The target was an archaeal dihydroneopterin aldolase: MKLNEIELKAKKYFFKDVTDRDRAIFEGAITLGAIFHQYVGTPIKNDLKILEALEKSIELTMSCQPYIEKVEAKIISSKLKSGEHSYDYSELKGENLVIKVVSKYGKVRVHSGIKYIPELDFPLMYIESIEE

The starting binder was a nanobody, numbered sequentially along its chain: QWQLVESGGGLVQAGGSLRLSCTASGFASTPLLMAWYRQTAGNEREWVAFIAINGGAEYAKSVKGRFTISRDNAKNTVYLQMNSLKPEDTAVYYCATLGRPIETLILDLYWGQGTPVTVSS

Folding the sequences together gives this model.
Amino acid sequence: MKLNEIELKAKKYFFKDVTDRDRAIFEGAITLGAIFHQYVGTPIKNDLKILEALEKSIELTMSCQPYIEKVEAKIISSKLKSGEHSYDYSELKGENLVIKVVSKYGKVRVHSGIKYIPELDFPLMYIESIEE
Amino acid sequence: QWQLVESGGGLVQAGGSLRLSCTASGFASTPLLMAWYRQTAGNEREWVAFIAINGGAEYAKSVKGRFTISRDNAKNTVYLQMNSLKPEDTAVYYCATLGRPIETLILDLYWGQGTPVTVSS
């Protein structure tokens, strides 16, 4: 069964007043949560090839999610331990992630992301913009 | 004891095809990303293709349209179908995986030993 066939049957399970804007936001939020929970807590070395492979894993995996148009991922290496001469591994934390997601439902696009906000000391998940 | 076992390399004429495979074992879960790299003498390994756990794939510009990466998660195996081969594709091809070995659970990029591919004119 193709995704568009599933969507046609799935609409009745959504509240009748849910808009395309609401769906685009909802789908983006699911993707941000999935990225955060799947990758935060992972022991990882501060090595360029490993970080690039992980960024690509996030992008390729999450861009195949329904209603996801684009995912960009960057891992902030300056907050990780140096791994050059040691067996030390850093635990990947939310503050290491810079994520940008574009979700689309109907004509609506939502730009959302994850970014560490120093003033809050918090890896904030947020909506950046909405295009209707 | 994790392993990455590559196969399928060899000698082929230009315009021909080869299919590489690589089987991962000793990892705690299905690898997040499997990849192919290649290396020519005197150069650093260059990326060829990535494939994520759900099948999302990306290719280097030099091979896009000619090479296809695929994976079988039940077998922890990645494949590289190489069509329309050129002499410039001559290299040692390395399988790589972003995974967690059972013994350490450390997410790292793990490498196979390489399988040589030669494309003659």

All structures and effects on binding described here were computed, so they are plausible estimates rather than measurements.

The first mutant carried I106M, L107D, D108I and L109I in CDR3, and ranked far below the starting design, which remained the template for further substitutions. Binder Leu107 had rested against target Thr42 and Leu54, with a backbone hydrogen bond to Pro43, while binder Leu109 lay against target Lys49. The mutant could not be placed reliably, but a charge in the hydrophobic niche of Leu107 was one possible cause.

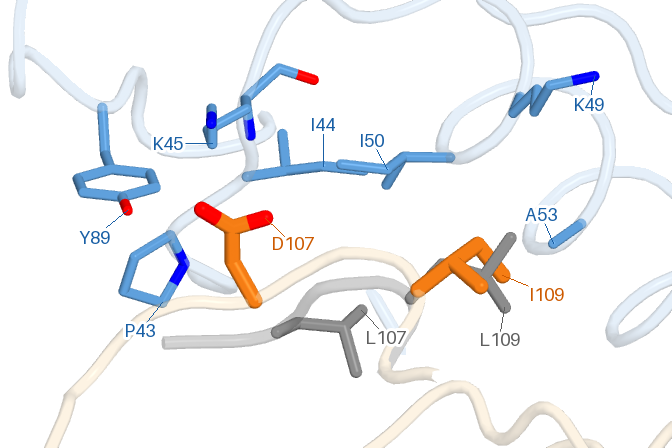
L107D and L109I overlaid on the template's pose near target Pro43 and Lys49, with old side chains gray, new ones orange and target residues blue. Dashes in these pictures mark polar contacts in a single prediction; the text follows the consensus of the predictions, so the two can differ.

With A57S, E58T, I106V and D108E, computed binding went up, and this mutant became the template. In CDR2, Thr58 kept contact with target Leu60 but gave up the salt bridge to Lys56, which was apparently dispensable. In CDR3, Val106 lost target Tyr89, while Glu108 stayed against target Lys45 and Ile50. Framework Trp111 newly reached target Lys49, though no single substitution could be credited.

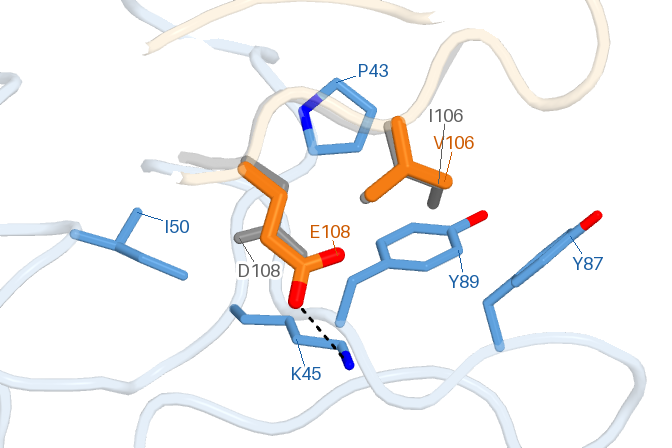
D108E and I106V beside target Lys45, Ile50 and Tyr89.

G56A with L105G left the ranking about the same, and the template was kept. The added methyl of binder Ala56 firmed up a faint contact with target Leu60, and binder Gly105 grazed target Pro43, without net benefit.

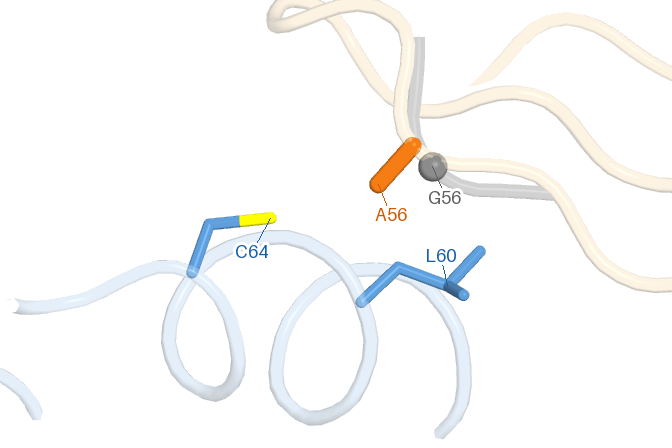
G56A beside target Leu60 and Cys64.

The combination of N54D, S57H, T58I and L109K scored far below the template. Binder Asn54 had been hydrogen-bonded to the backbone of target Thr61, and binder Leu109 had leaned on target Lys49 and Ile50. Placing a lysine beside target Lys49 may have caused repulsion, but the new pose was too uncertain to tell.

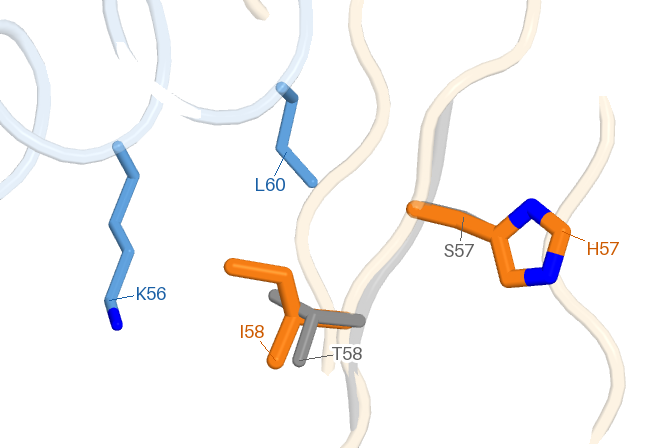
T58I and S57H overlaid on the template's pose near target Lys56 and Leu60.

For L98W with L109I, computed binding went down sharply. Binder Leu98 had fitted against Ala53 and Leu54 on the target helix, where tryptophan may have been too bulky. Isoleucine at 109, branching closer to the backbone, may also have fitted poorly against target Lys49 and Ile50. No dependable pose emerged to distinguish these explanations.

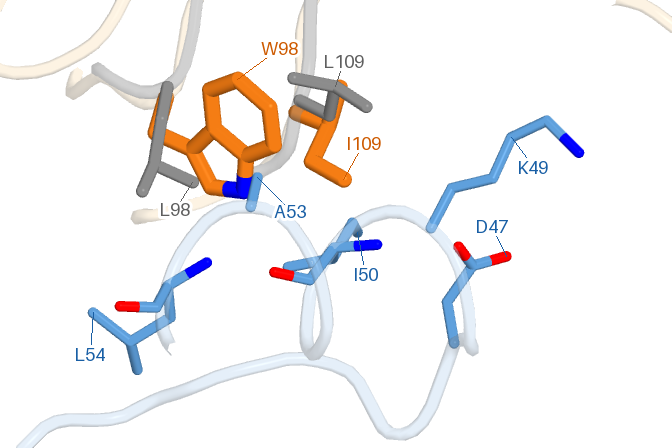
L98W and L109I overlaid on the template's pose near target Lys49, Ala53 and Leu54.

A mutant bearing N54L, G56V, R100F and V106F was inferior by the score. Binder Phe106 reached target Pro43, Lys45 and Tyr89, and binder Val56 met target Leu60 and Cys64. However, Leu54 in the binder traded the hydrogen bond to target Thr61 for contact with Cys64, and binder Phe100 made no lasting contact. Extra hydrophobic contact was evidently not enough.

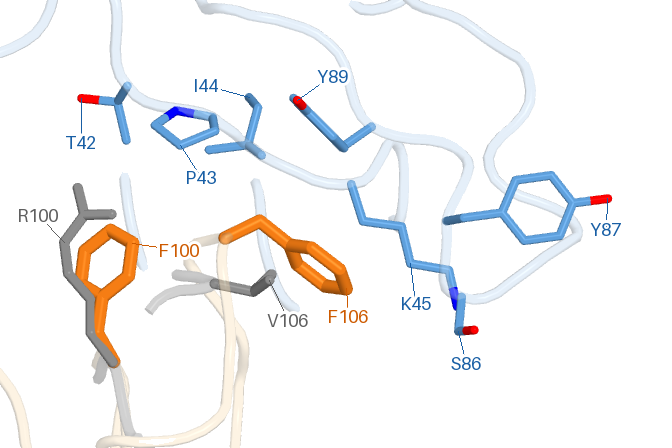
V106F and R100F near target Thr42, Pro43, Lys45 and Tyr89.

A28T, G56A and P101S together ranked higher and were carried forward. Binder Ala56 settled against target Leu60, while Thr28 and Ser101 stayed off the target. Binder Val106 gained target Pro43 and Ile44, whereas Asn54 lost its hydrogen bond and Glu108 left target Ile50. Since G56A had brought no gain alongside L105G, removing the rigid proline may have helped by letting CDR3 adjust, though this was not tested alone.

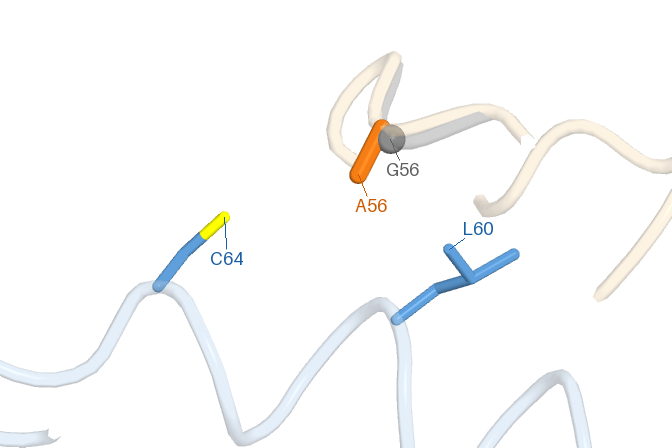
G56A with target Leu60 and Cys64.

Next came L32S, L33Y, A52H and R100Q, which scored below the new template. Binder Leu33 had spanned target Ala53 and Ser57, but tyrosine retained only Ala53. Binder His52 gained a hydrogen bond to target Thr61 and lost the contact alanine had made with Leu60. The larger rings may have sat less comfortably on the helix.

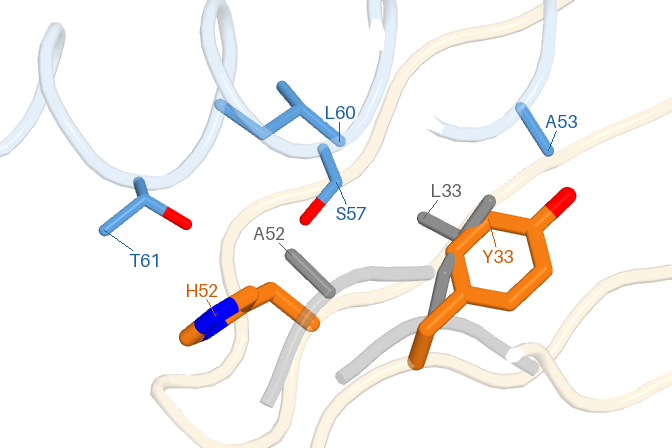
L33Y and A52H beside target Ala53, Ser57, Leu60 and Thr61.

Restoring starting residues through A56G, T58E and V106I sent computed binding down. Binder Gly56 only brushed target Leu60, and binder Ile106 held target Ile44 and Tyr89 but lost Pro43. Binder Glu58 regained its salt bridge with target Lys56 but also approached target Glu59, whose like charge may have offset the attraction. The hydrogen bond from binder Asn54 returned without rescuing the mutant.

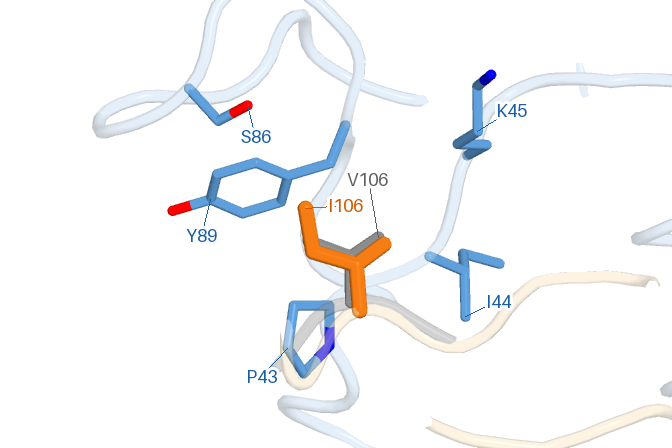
V106I near target Pro43, Ile44 and Tyr89.

The mutant with S57N, R100Y, L105T and L107V scored about level with the template and was not adopted. Binder positions 57, 100 and 105 remained at the fringe of the interface. Val107 exchanged target Leu54 for Ile44 while keeping Thr42 and the backbone bond to Pro43, suggesting that a smaller aliphatic residue could serve there.

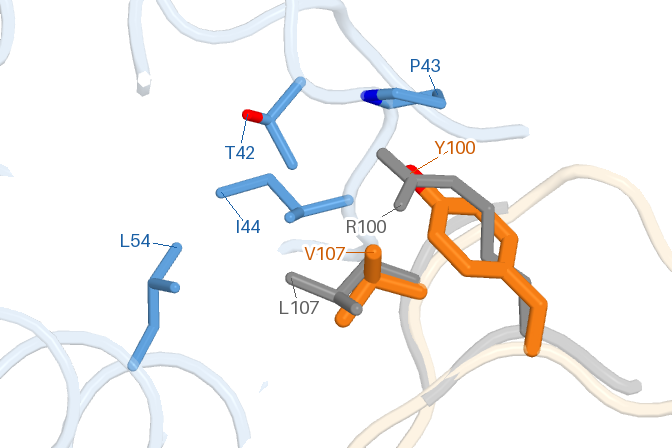
L107V and R100Y beside target Thr42, Pro43, Ile44 and Leu54.

Pairing R100Y with T104S proved superior by the score and gave the next template. Binder Tyr100 skimmed target Thr42 and Pro43 just as arginine had, and neither residue at 104 engaged the target steadily. The contacts did not explain the gain.

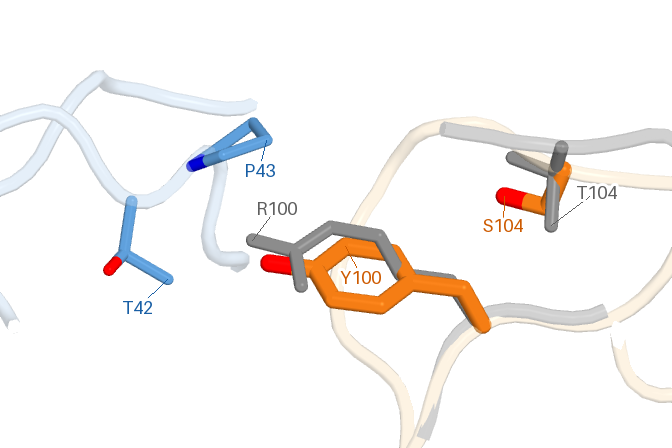
R100Y and T104S with target Thr42 and Pro43.

Computed binding held roughly steady with T30P, A56G, S57A and E108D, so the template stood. Binder Asp108 preserved the salt bridge that glutamate had made with target Lys45, suggesting that either acid suited this spot. Binder Gly56 loosened its contact with target Leu60, perhaps balanced by Asn54 recovering its hydrogen bond to target Thr61.

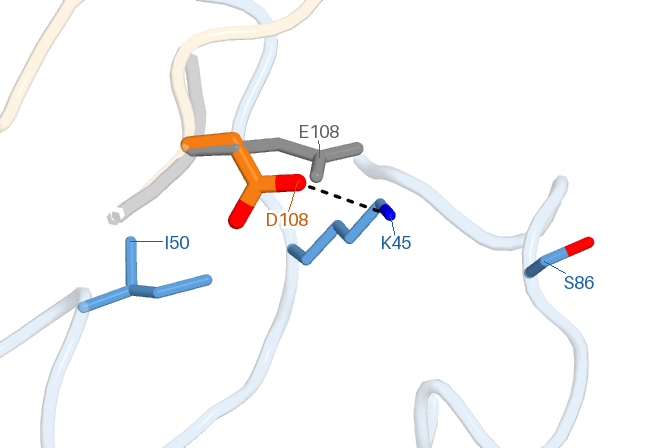
E108D near target Lys45, Ile50 and Ser86.

A52H, N54M and L105W produced a mutant that ranked lower. Binder His52 hydrogen-bonded to target Thr61, this time keeping Leu60, while binder Met54 shifted from target Thr61 to Cys64. Trp105 stayed peripheral. New contacts elsewhere, including a salt bridge from binder Glu44 to target Lys49, hinted that the bulkier CDR2 had altered how the nanobody sat.

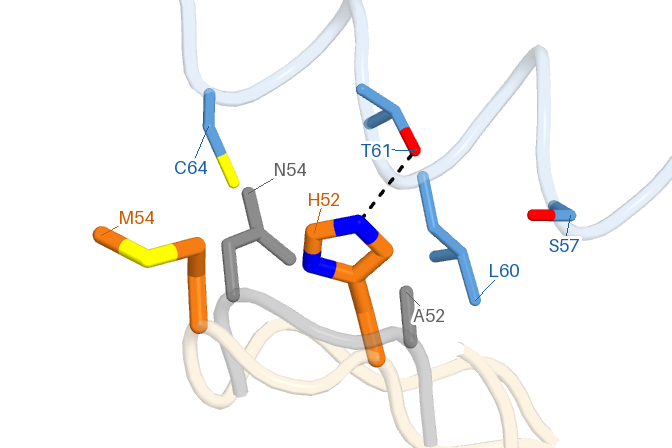
A52H and N54M beside target Leu60, Thr61 and Cys64.

T58Y with E108D made little difference to the ranking, and neither was retained. Binder Tyr58 reached target Lys56 as well as Leu60, and binder Asp108 again paired with target Lys45. Both positions seemed tolerant of a change in size.

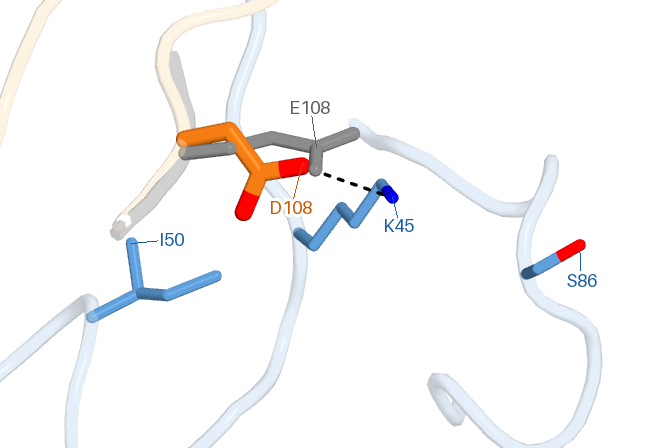
E108D with target Lys45, Ile50 and Ser86.

On introducing I53N, V106Q and L109F, computed binding went down steeply. Binder position 53 remained marginal, but polar Gln106 lost target Pro43 and Ile44, keeping only Tyr89. Binder Phe109 extended from target Lys49 to Ala53. Either the lost hydrophobic fit at 106 or crowding by the ring at 109 could have been responsible.

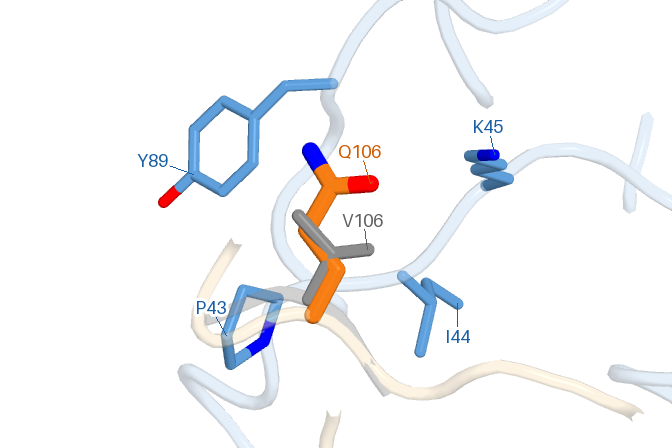
V106Q near target Pro43, Ile44 and Tyr89.

L33V combined with Y100G scored below the template. The shorter binder Val33 kept target Ser57 but no longer reached Ala53, which binder Phe50 now touched. Gly100 gave up the light contact with target Thr42 and Pro43, and may also have made CDR3 too flexible.

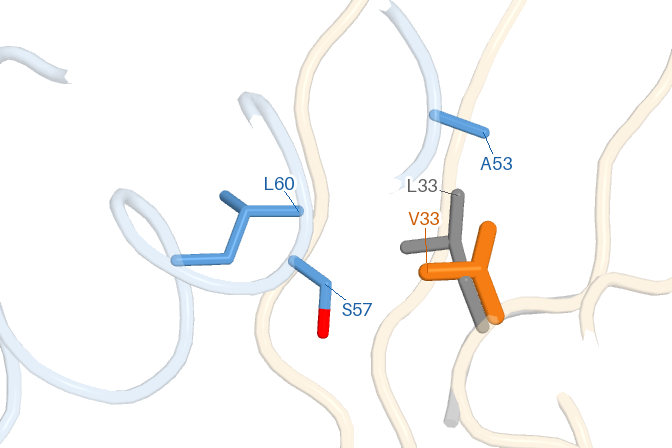
L33V beside target Ala53, Ser57 and Leu60.

The best design carried A28T, G56A, A57S, E58T, R100Y, P101S, T104S, I106V and D108E. It ranked far above the start, with a confidently predicted interface, and had this sequence: QWQLVESGGGLVQAGGSLRLSCTASGFTSTPLLMAWYRQTAGNEREWVAFIAINGASTYAKSVKGRFTISRDNAKNTVYLQMNSLKPEDTAVYYCATLGYSIESLVLELYWGQGTPVTVSS

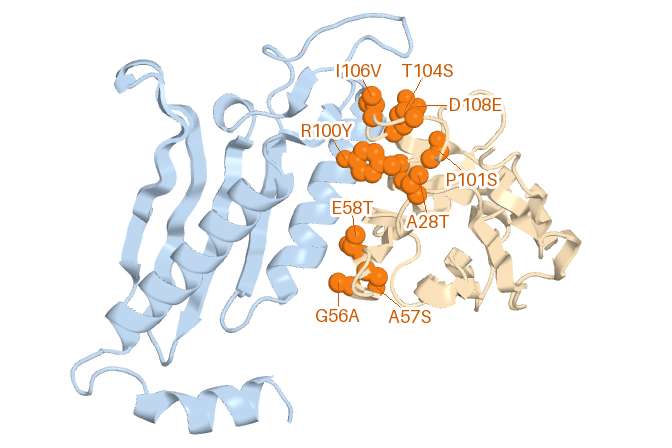
The final complex, with the target pale blue, the binder pale orange and side chains that differ from the start as orange spheres.

Overall, the predictions favored modestly sized, mostly aliphatic side chains along the target helix. Binder Leu33 covered target Ala53 and Ser57, binder Leu98 met target Ala53 and Leu54, and binder Leu109, joined by Trp111, lay against target Lys49. In CDR2, Ala52, Ala56 and Thr58 gathered around target Leu60, flanked by Phe50 on target Lys56 and Asn54 on target Thr61. At the target's strand and adjoining loop, the predictions favored binder Val106 against Pro43 and Ile44, leucine or valine at 107 with its backbone bonded to Pro43, and either acid at 108 facing target Lys45.

The clearest thing to avoid was replacing binder Leu109: every mutant that did so ranked far lower, although each carried other substitutions too. With the same caveat, the predictions disfavored replacing binder Leu33 or Asn54, adding bulk at 52 or 98, and putting polar or charged residues at 106 or 107. An extra hydrogen bond or salt bridge was no reliable sign of better computed binding.